Student: A tryptophan in a loop, just ahead of a helix, stands out at this site on Sinobacterium acylphosphatase. The target sequence is: MTNTMGTIHGVISGKVQGVWYRRFVEHEAGLYDIHGYAKNLDNGSVEIMLTGEAEQLHEMVKQLIVGPENSRVDKIEITPQRYTELEGFQIL

The binder is a nanobody, numbered sequentially rather than by an antibody scheme, and it starts as: EVKLVESGGGLVQPGGSLRLSCAASGSTSILYLMGWYRQTPGKQRDLVADISNSGSTDYGDSVKGRFTISRDNTKNTVYLQMNSLKPEDTAVYYCYGSINGRIFYWGQGTQVTVSS

Predicted structure:
């Protein structure tokens, strides 16, 4: 019936650059109808901004802990954000 | 099992162009992701470019503006147009792909040599 929309900001640490982690995030976002971006940070982490239904965001984050083969996720820091409508998904 | 076969490598003079192709077989579905990385002996692999089945592209900084990636989803084939080639582009270029963004497949590699 009614679904709560939300936006989250995240920083993923570990072996997450050079292993197609941002492309993995893009693929998962498509499955959950979530929009936003994934960006490589200078410190080797990946920043995400994800907008969609709260329940789908929760399920997607569970998958981000796993990551693609050859990655190693050491930490995911998630911070709720004020809802922001984002279109599409960008690899930055 | 997905199999990737590259073609189009070779020897070219600085400033020249080459077009690489890579075809995927053994998959009944369109690959989500196809792309290229390159390897020079003694250096870490260098992500060149990739493209999703929806056309979303990503380029390495060193090739941006000179290389163009494209794909034909009906053939599960990815193309890399390499223009303004430089000696530092010399490497073995490997095609890669993924059905789902989690499991990746790699080709055998094709040598690109930009002679000085």
């Amino acid at each position: 019936m009614t679904n709560t929309m939300g936006t989250i900001h995240g920083v993923i640490s570990g072996k997450v650059q050079g292993v197609w982690y941002r492309r993995f995030v893009e693929h998962e976002a498509g499955l959950y109808d979530i929009h936003g971006y994934a960006k490589n940070l200078d410190n080797g982490s990946v920043e995400i901004m994800l907008t969609g239904e709260a329940e789908q965001l929760h399920e997607m984050v569970k998958q981000l802990i796993v990551g693609p083969e050859n990655s190693r996720v050491d930490k995911i820091e998630i911070t709720p954000q004020r809802y922001t409508e984002l279109e599409g998904f960008q690899i930055l | 099992e997905v199999k990737l076969v590259e073609s189009g490598g070779g020897l070219v003079q600085p400033g020249g162009s080459l077009r690489l192709s890579c075809a995927a077989s053994g998959s009944t579905s369109i690959l989500y992701l196809m792309g290229w990385y390159r390897q020079t002996p003694g250096k870490q692999r260098d992500l060149v470019a990739d493209i999703s089945n929806s056309g979303s592209t990503d380029y390495g900084d060193s090739v941006k503006g000179r290389f163009t990636i494209s794909r034909d989803n009906t053939k599960n084939t990815v193309y890399l147009q390499m223009n303004s080639l430089k000696p530092e582009d010399t490497a073995v270029y490997y095609c890669y792909g993924s059905i789902n963004g989690r499991i990746f497949y790699w080709g055998q590699g094709t040598q690109v040599t930009v002679s000085s």

Tutor: All the structures and outcomes we discuss are computed, not measured.

Student: Does mutating the binder's Ser52 to Lys leave binding better or worse?

Tutor: Worse, by prediction. Neither this CDR2 variant nor the starting design has a reliable pose, so contacts cannot explain why.

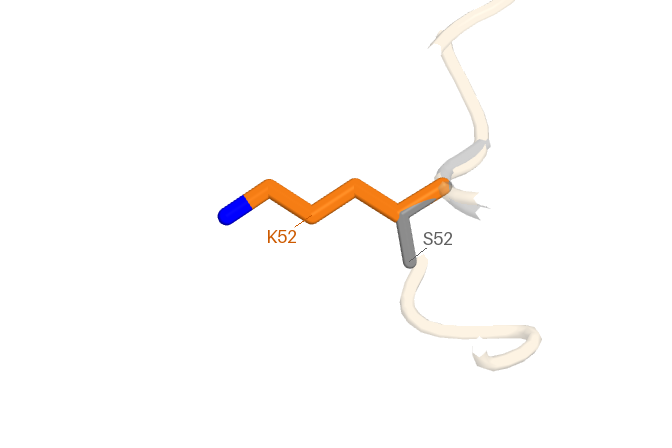
Ser52 to Lys, with the old binder laid onto the new pose, the old side chain gray and the new orange; target residues, blue elsewhere, are too distant to draw. Throughout, dashed lines are the polar contacts of just the one model drawn; the description keeps to bonds found in a majority of the models.

Student: Does Asn100 to Asp weaken or strengthen the binder's grip?

Tutor: It strengthens the predicted grip, and this design becomes the parent sequence. A credible pose appears, with Asp100 in CDR3 making a backbone hydrogen bond to the target's His27. That bond doesn't require an acid, so the side chain's role is unclear.

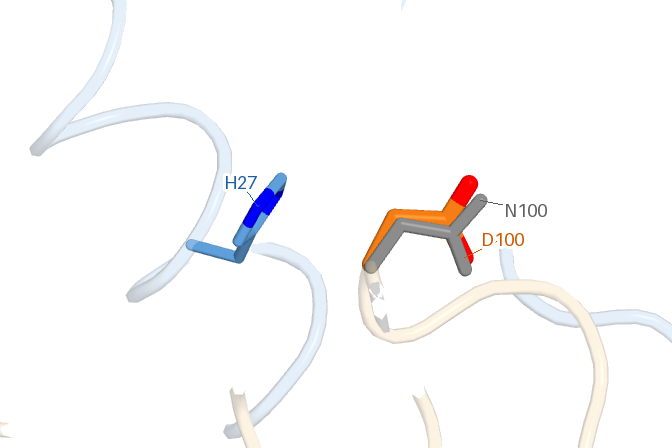
Asn100 to Asp, beside target His27.

Student: Is binding impaired by Tyr96 to Val together with Asp100 to His?

Tutor: Yes, predicted binding is impaired. In CDR3, His100 keeps the backbone bond to target His27, while Val96 still rests against target Trp20 but cannot hydrogen-bond to it. Elsewhere, the binder's Leu33 and Asp50 gain packing on Trp20 as Trp106 loses it, and its Tyr37 bonds to the backbone of target Gly18. Hydrogen bonds from Asp50 to target Arg23 and Ser56 to target Glu26 disappear. Neither mutation can be blamed alone.

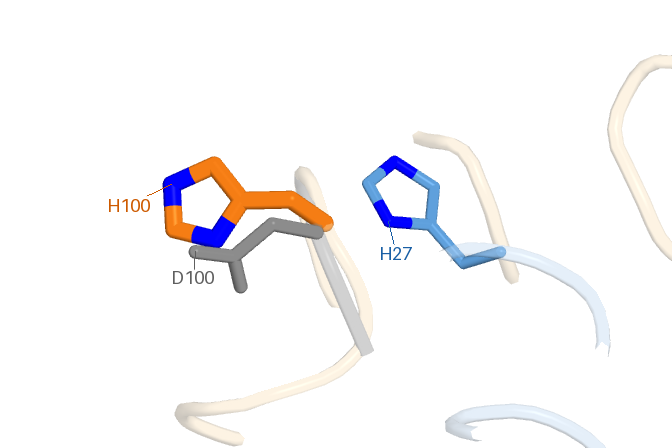
Asp100 to His, beside target His27.

Student: Does Tyr32 to His leave binding intact?

Tutor: No, it is predicted to impair binding severely, leaving no reliable pose. Tyr32 in CDR1 lies against the target's Arg23 and His27 and hydrogen-bonds to Glu26 and the Arg23 backbone. Histidine is probably too short to do the same.

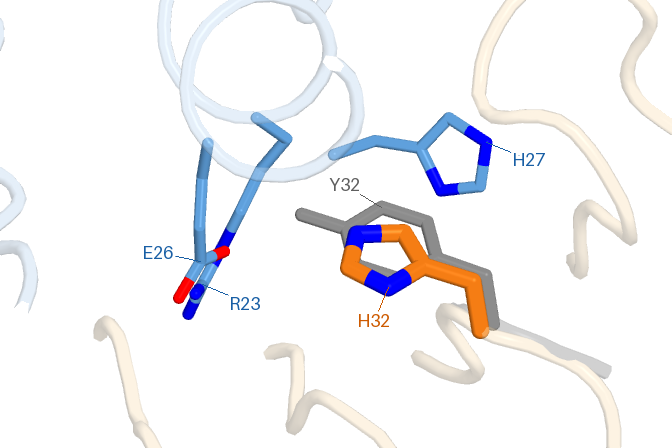
Tyr32 to His, with target Arg23, Glu26 and His27.

Student: Can Ser56 to Thr be regarded as beneficial?

Tutor: Yes, it is beneficial in the model and joins the parent sequence. This CDR2 residue keeps its backbone bond to target Arg23 and its hydrogen bond to Glu26, though another bond to Arg23 goes, as does one from binder Asp50 to target Trp20. These contacts don't explain the gain; perhaps threonine's branching steadies the loop.

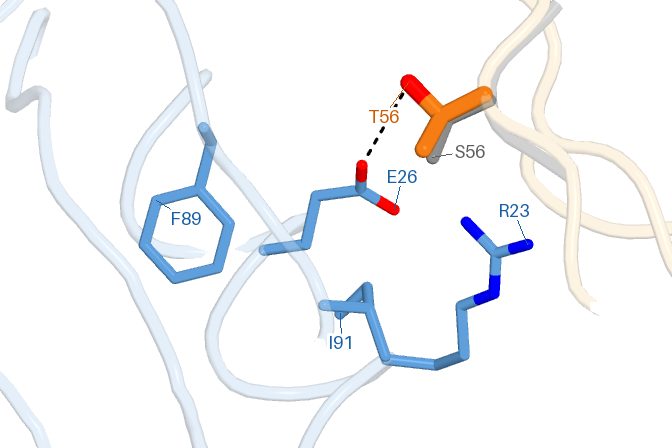
Ser56 to Thr, with target Arg23, Glu26, Phe89 and Ile91.

Student: Tell me whether Ser52 to Gln binds better or worse than the parent sequence.

Tutor: Far worse, the prediction says, with no dependable pose. Ser52 only grazes target Arg23 and Glu26. Since lysine also fares poorly here, there may be little room for a long side chain.

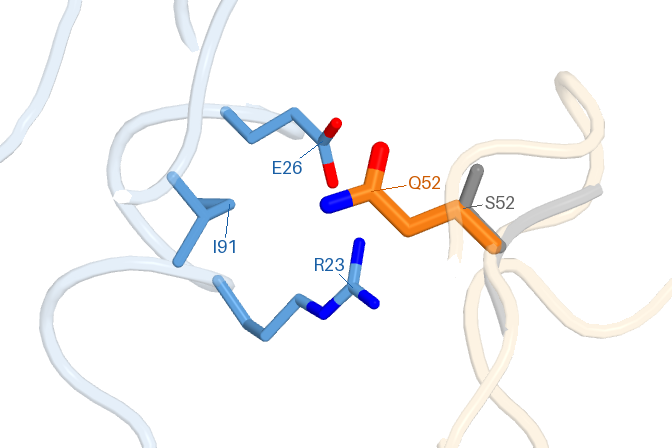
Ser52 to Gln, laid onto the earlier pose, with target Arg23, Glu26 and Ile91.

Student: Does Thr56 to Arg loosen or tighten the grip?

Tutor: It greatly loosens the modelled grip, and the binder's placement becomes uncertain. Threonine hydrogen-bonds to target Arg23 and Glu26. Arginine could in principle pair with Glu26, but it likely brings too much bulk and positive charge beside Arg23.

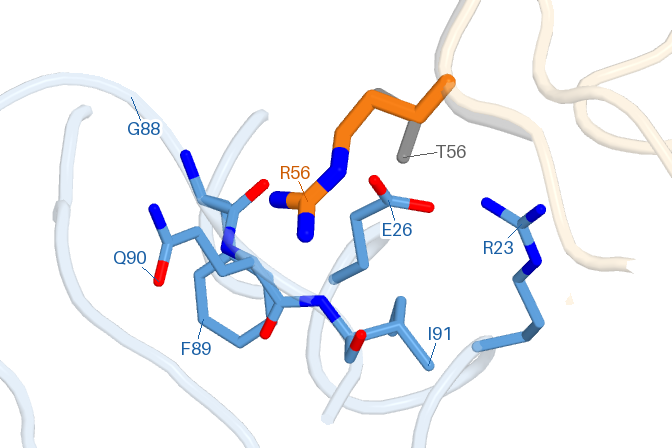
Thr56 to Arg, laid onto the earlier pose, with target residues including Arg23, Glu26 and Phe89.

Student: Is binding impaired by Gly101 to Asn?

Tutor: Yes, heavily, in the prediction, and no convincing pose remains. Gly101 in CDR3 just brushes target Phe24 and Pro68. A polar amide may fit badly against those nonpolar rings.

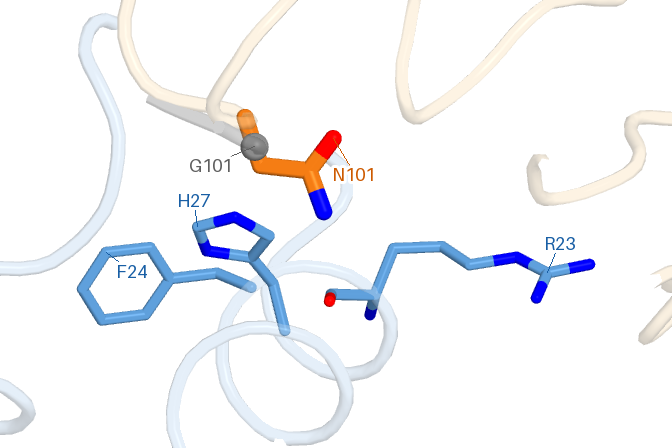
Gly101 to Asn, with target Arg23, Phe24 and His27.

Student: Does Arg102 to Gln leave binding intact?

Tutor: No, computed binding falls sharply and the pose is in doubt. Arg102 in CDR3 lies against the target's Phe24, forms a salt bridge with Glu28, hydrogen-bonds to Gln63 and pairs backbone to backbone with Glu69. Shorter, neutral glutamine cannot form the salt bridge, which plausibly matters.

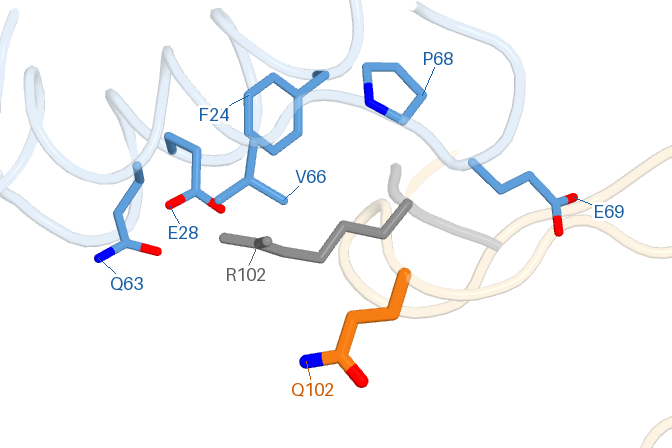
Arg102 to Gln, laid onto the earlier pose, with target Phe24, Glu28, Gln63 and Glu69.

Student: Can Asp50 to Glu with Gly101 to Tyr be counted as beneficial?

Tutor: No, the pair is predicted to be very detrimental, with no trustworthy pose. Asp50 in CDR2 holds target Arg23 by a salt bridge and a backbone hydrogen bond, while Gly101 sits at the edge of target Phe24 and Pro68. Either larger residue might crowd the interface, and this design cannot separate them.

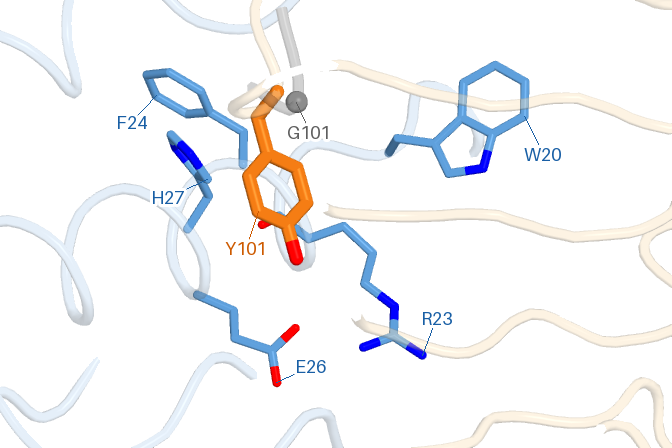
Gly101 to Tyr, laid onto the earlier pose, with target Arg23, Phe24 and His27.

Student: Is binding better or worse with Phe104 to Pro?

Tutor: Much worse, as modelled, and the pose is unreliable. Phe104 in CDR3 presses against target Trp20 and makes a backbone hydrogen bond to Glu69. Proline lacks both the aromatic ring and the backbone amide hydrogen, so it could disrupt either contact.

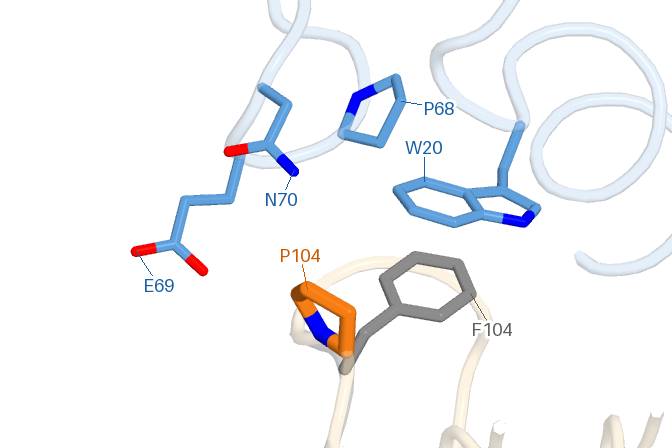
Phe104 to Pro, with target Trp20, Pro68, Glu69 and Asn70.

Student: Does Thr56 to Gly weaken or strengthen the hold?

Tutor: It weakens the predicted hold greatly, leaving no clear pose. Glycine has no hydroxyl for target Glu26 and may loosen the backbone that bonds to Arg23. Taken with the arginine result, this suggests the position needs a small hydroxyl side chain.

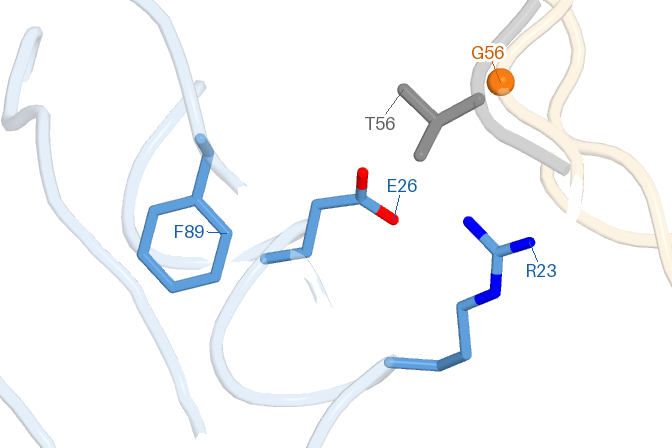
Thr56 to Gly, with target Arg23, Glu26 and Phe89.

Student: Is binding impaired by Leu33 to Glu?

Tutor: Yes, it is expected to suffer badly, and no firm pose emerges. Leu33 in CDR1 leans on target Arg23. An acid might seem a natural partner for arginine, but nonpolar packing apparently matters more here.

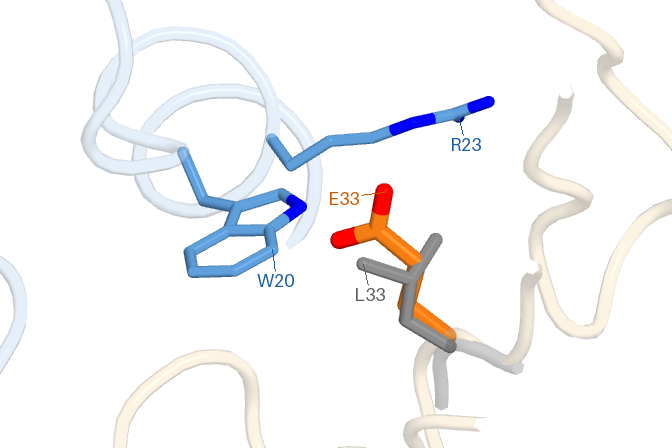
Leu33 to Glu, laid onto the earlier pose, with target Trp20 and Arg23.

Student: Does Asp58 to Gln with Gly101 to Ala leave binding intact?

Tutor: Yes, and predicted binding improves greatly, so both enter the parent sequence. In CDR2, Asp58's salt bridge with target Arg22 gives way to Gln58's glancing contact with Arg22, Arg23 and Ile91. Ala101 settles against target Phe24, which glycine only skims. Its methyl may fill a space unsuited to asparagine or tyrosine, but neither mutation is tested alone, so the credit belongs to the pair.

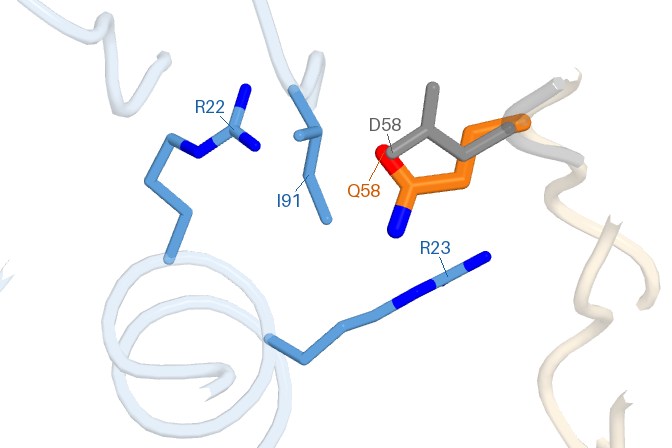
Asp58 to Gln, with target Arg22, Arg23 and Ile91.

Student: Can Asp50 to Glu on its own be regarded as beneficial?

Tutor: No, it is strongly detrimental in the model, with no credible pose. The charge is unchanged, so Asp50's salt bridge and backbone bond to target Arg23 probably depend on its shorter reach. This also means the earlier paired design says little about tyrosine at 101.

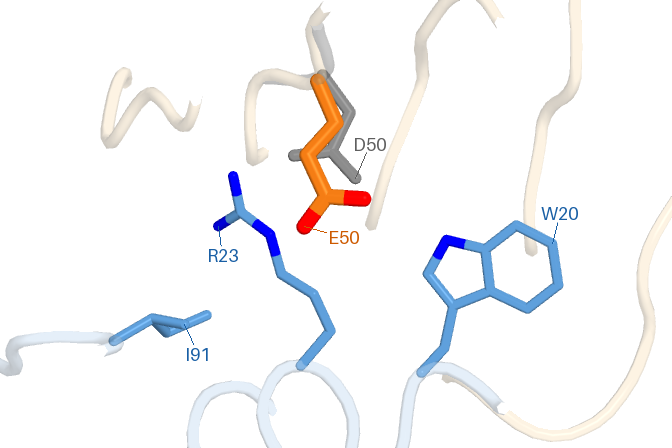
Asp50 to Glu, laid onto the earlier pose, with target Trp20, Arg23 and Ile91.

Student: Tell me whether Asp100 to Phe with Phe104 to Val leaves binding better or worse.

Tutor: Far worse by prediction, and the binder cannot be placed reliably. In this parent sequence, Asp100 only brushes target Phe24 and His27, while Phe104 still meets Trp20 and Glu69. Valine may cover Trp20 poorly, or the new ring at 100 may not fit.

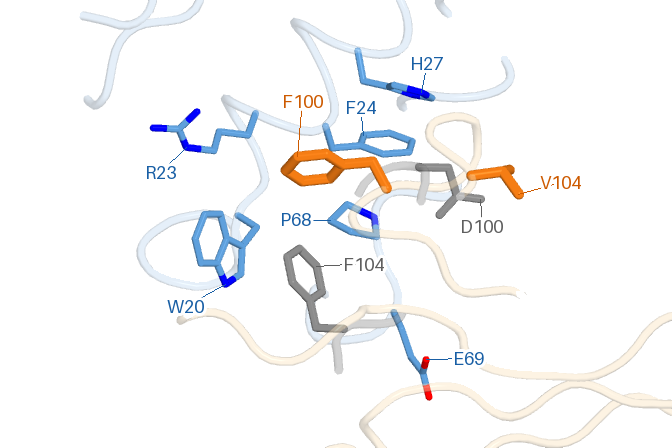
Asp100 to Phe and Phe104 to Val, with target Trp20, Phe24, His27 and Glu69.

Student: Does Ile51 to Glu with Tyr96 to Asp weaken or strengthen the grip?

Tutor: It greatly weakens the computed grip, although a pose survives. Position 51 in CDR2 hardly reaches target Arg23 either way. Asp96 still hydrogen-bonds to target Trp20 but loses tyrosine's packing. The binder's Tyr37 gains a hydrogen bond to Trp20, and its Asp50 loses the backbone bond to Arg23. Lost ring contact could be responsible, as could a charge at 51, which usually faces the nanobody's core.

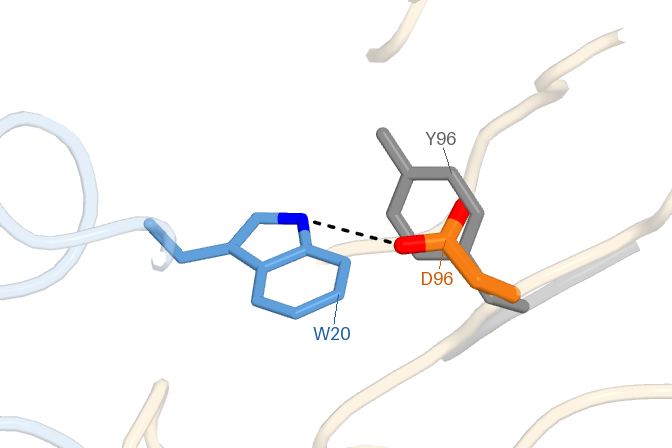
Tyr96 to Asp, beside target Trp20.

Student: Does Arg102 to Asp leave binding intact?

Tutor: No, predicted binding is severely impaired, with no dependable pose. Arg102 here engages the target's Phe24, Glu28 and Glu69 backbone, and aspartate would likely repel Glu28. Since neutral glutamine also does badly, arginine's length and charge both seem useful.

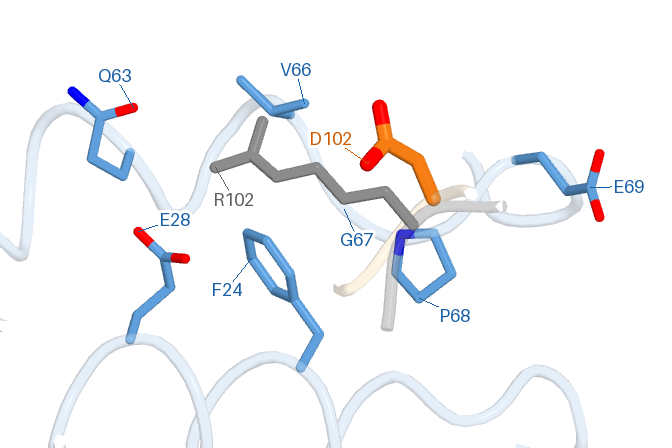
Arg102 to Asp, laid onto the earlier pose, with target Phe24, Glu28 and Glu69.

Student: Which design comes out best overall?

Tutor: The one carrying Ser56 to Thr, Asp58 to Gln, Asn100 to Asp and Gly101 to Ala. It is predicted to bind far better than the start, with moderate confidence in its interface. Its sequence is: EVKLVESGGGLVQPGGSLRLSCAASGSTSILYLMGWYRQTPGKQRDLVADISNSGTTQYGDSVKGRFTISRDNTKNTVYLQMNSLKPEDTAVYYCYGSIDARIFYWGQGTQVTVSS

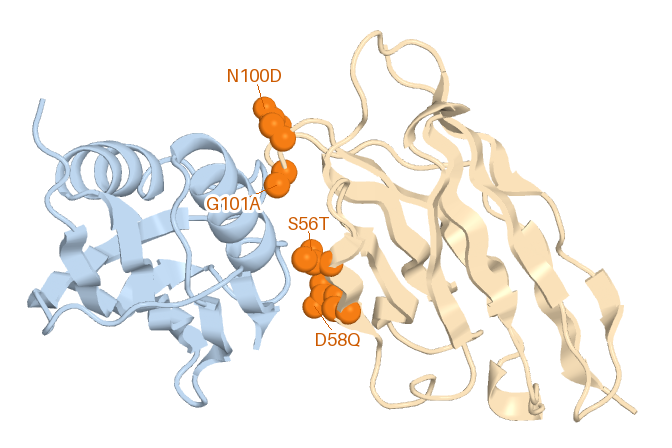
The final complex, with the target pale blue, the binder pale orange and side chains that differ from the start as orange spheres.

Student: What does this target want from a binder?

Tutor: The predictions favor aromatic rings around the target's Trp20, supplied by Tyr96 and Phe104 with framework Tyr37 and Trp106. Around the target's Arg23 and Glu26, they favor tyrosine at binder position 32, nonpolar leucine at 33, a short acid at 50 and threonine at 56. The target's Phe24 and Glu28 suit the long, positive Arg102, which joins Ile103 and Phe104 in holding target Glu69. Aspartate is preferred at 100, and alanine at 101 is favored together with glutamine at 58.

They argue against long side chains at 52, arginine or glycine at 56, histidine at 32, glutamate at 33 or 50, asparagine at 101, removing the positive charge at 102 and stripping rings from around the target's Trp20.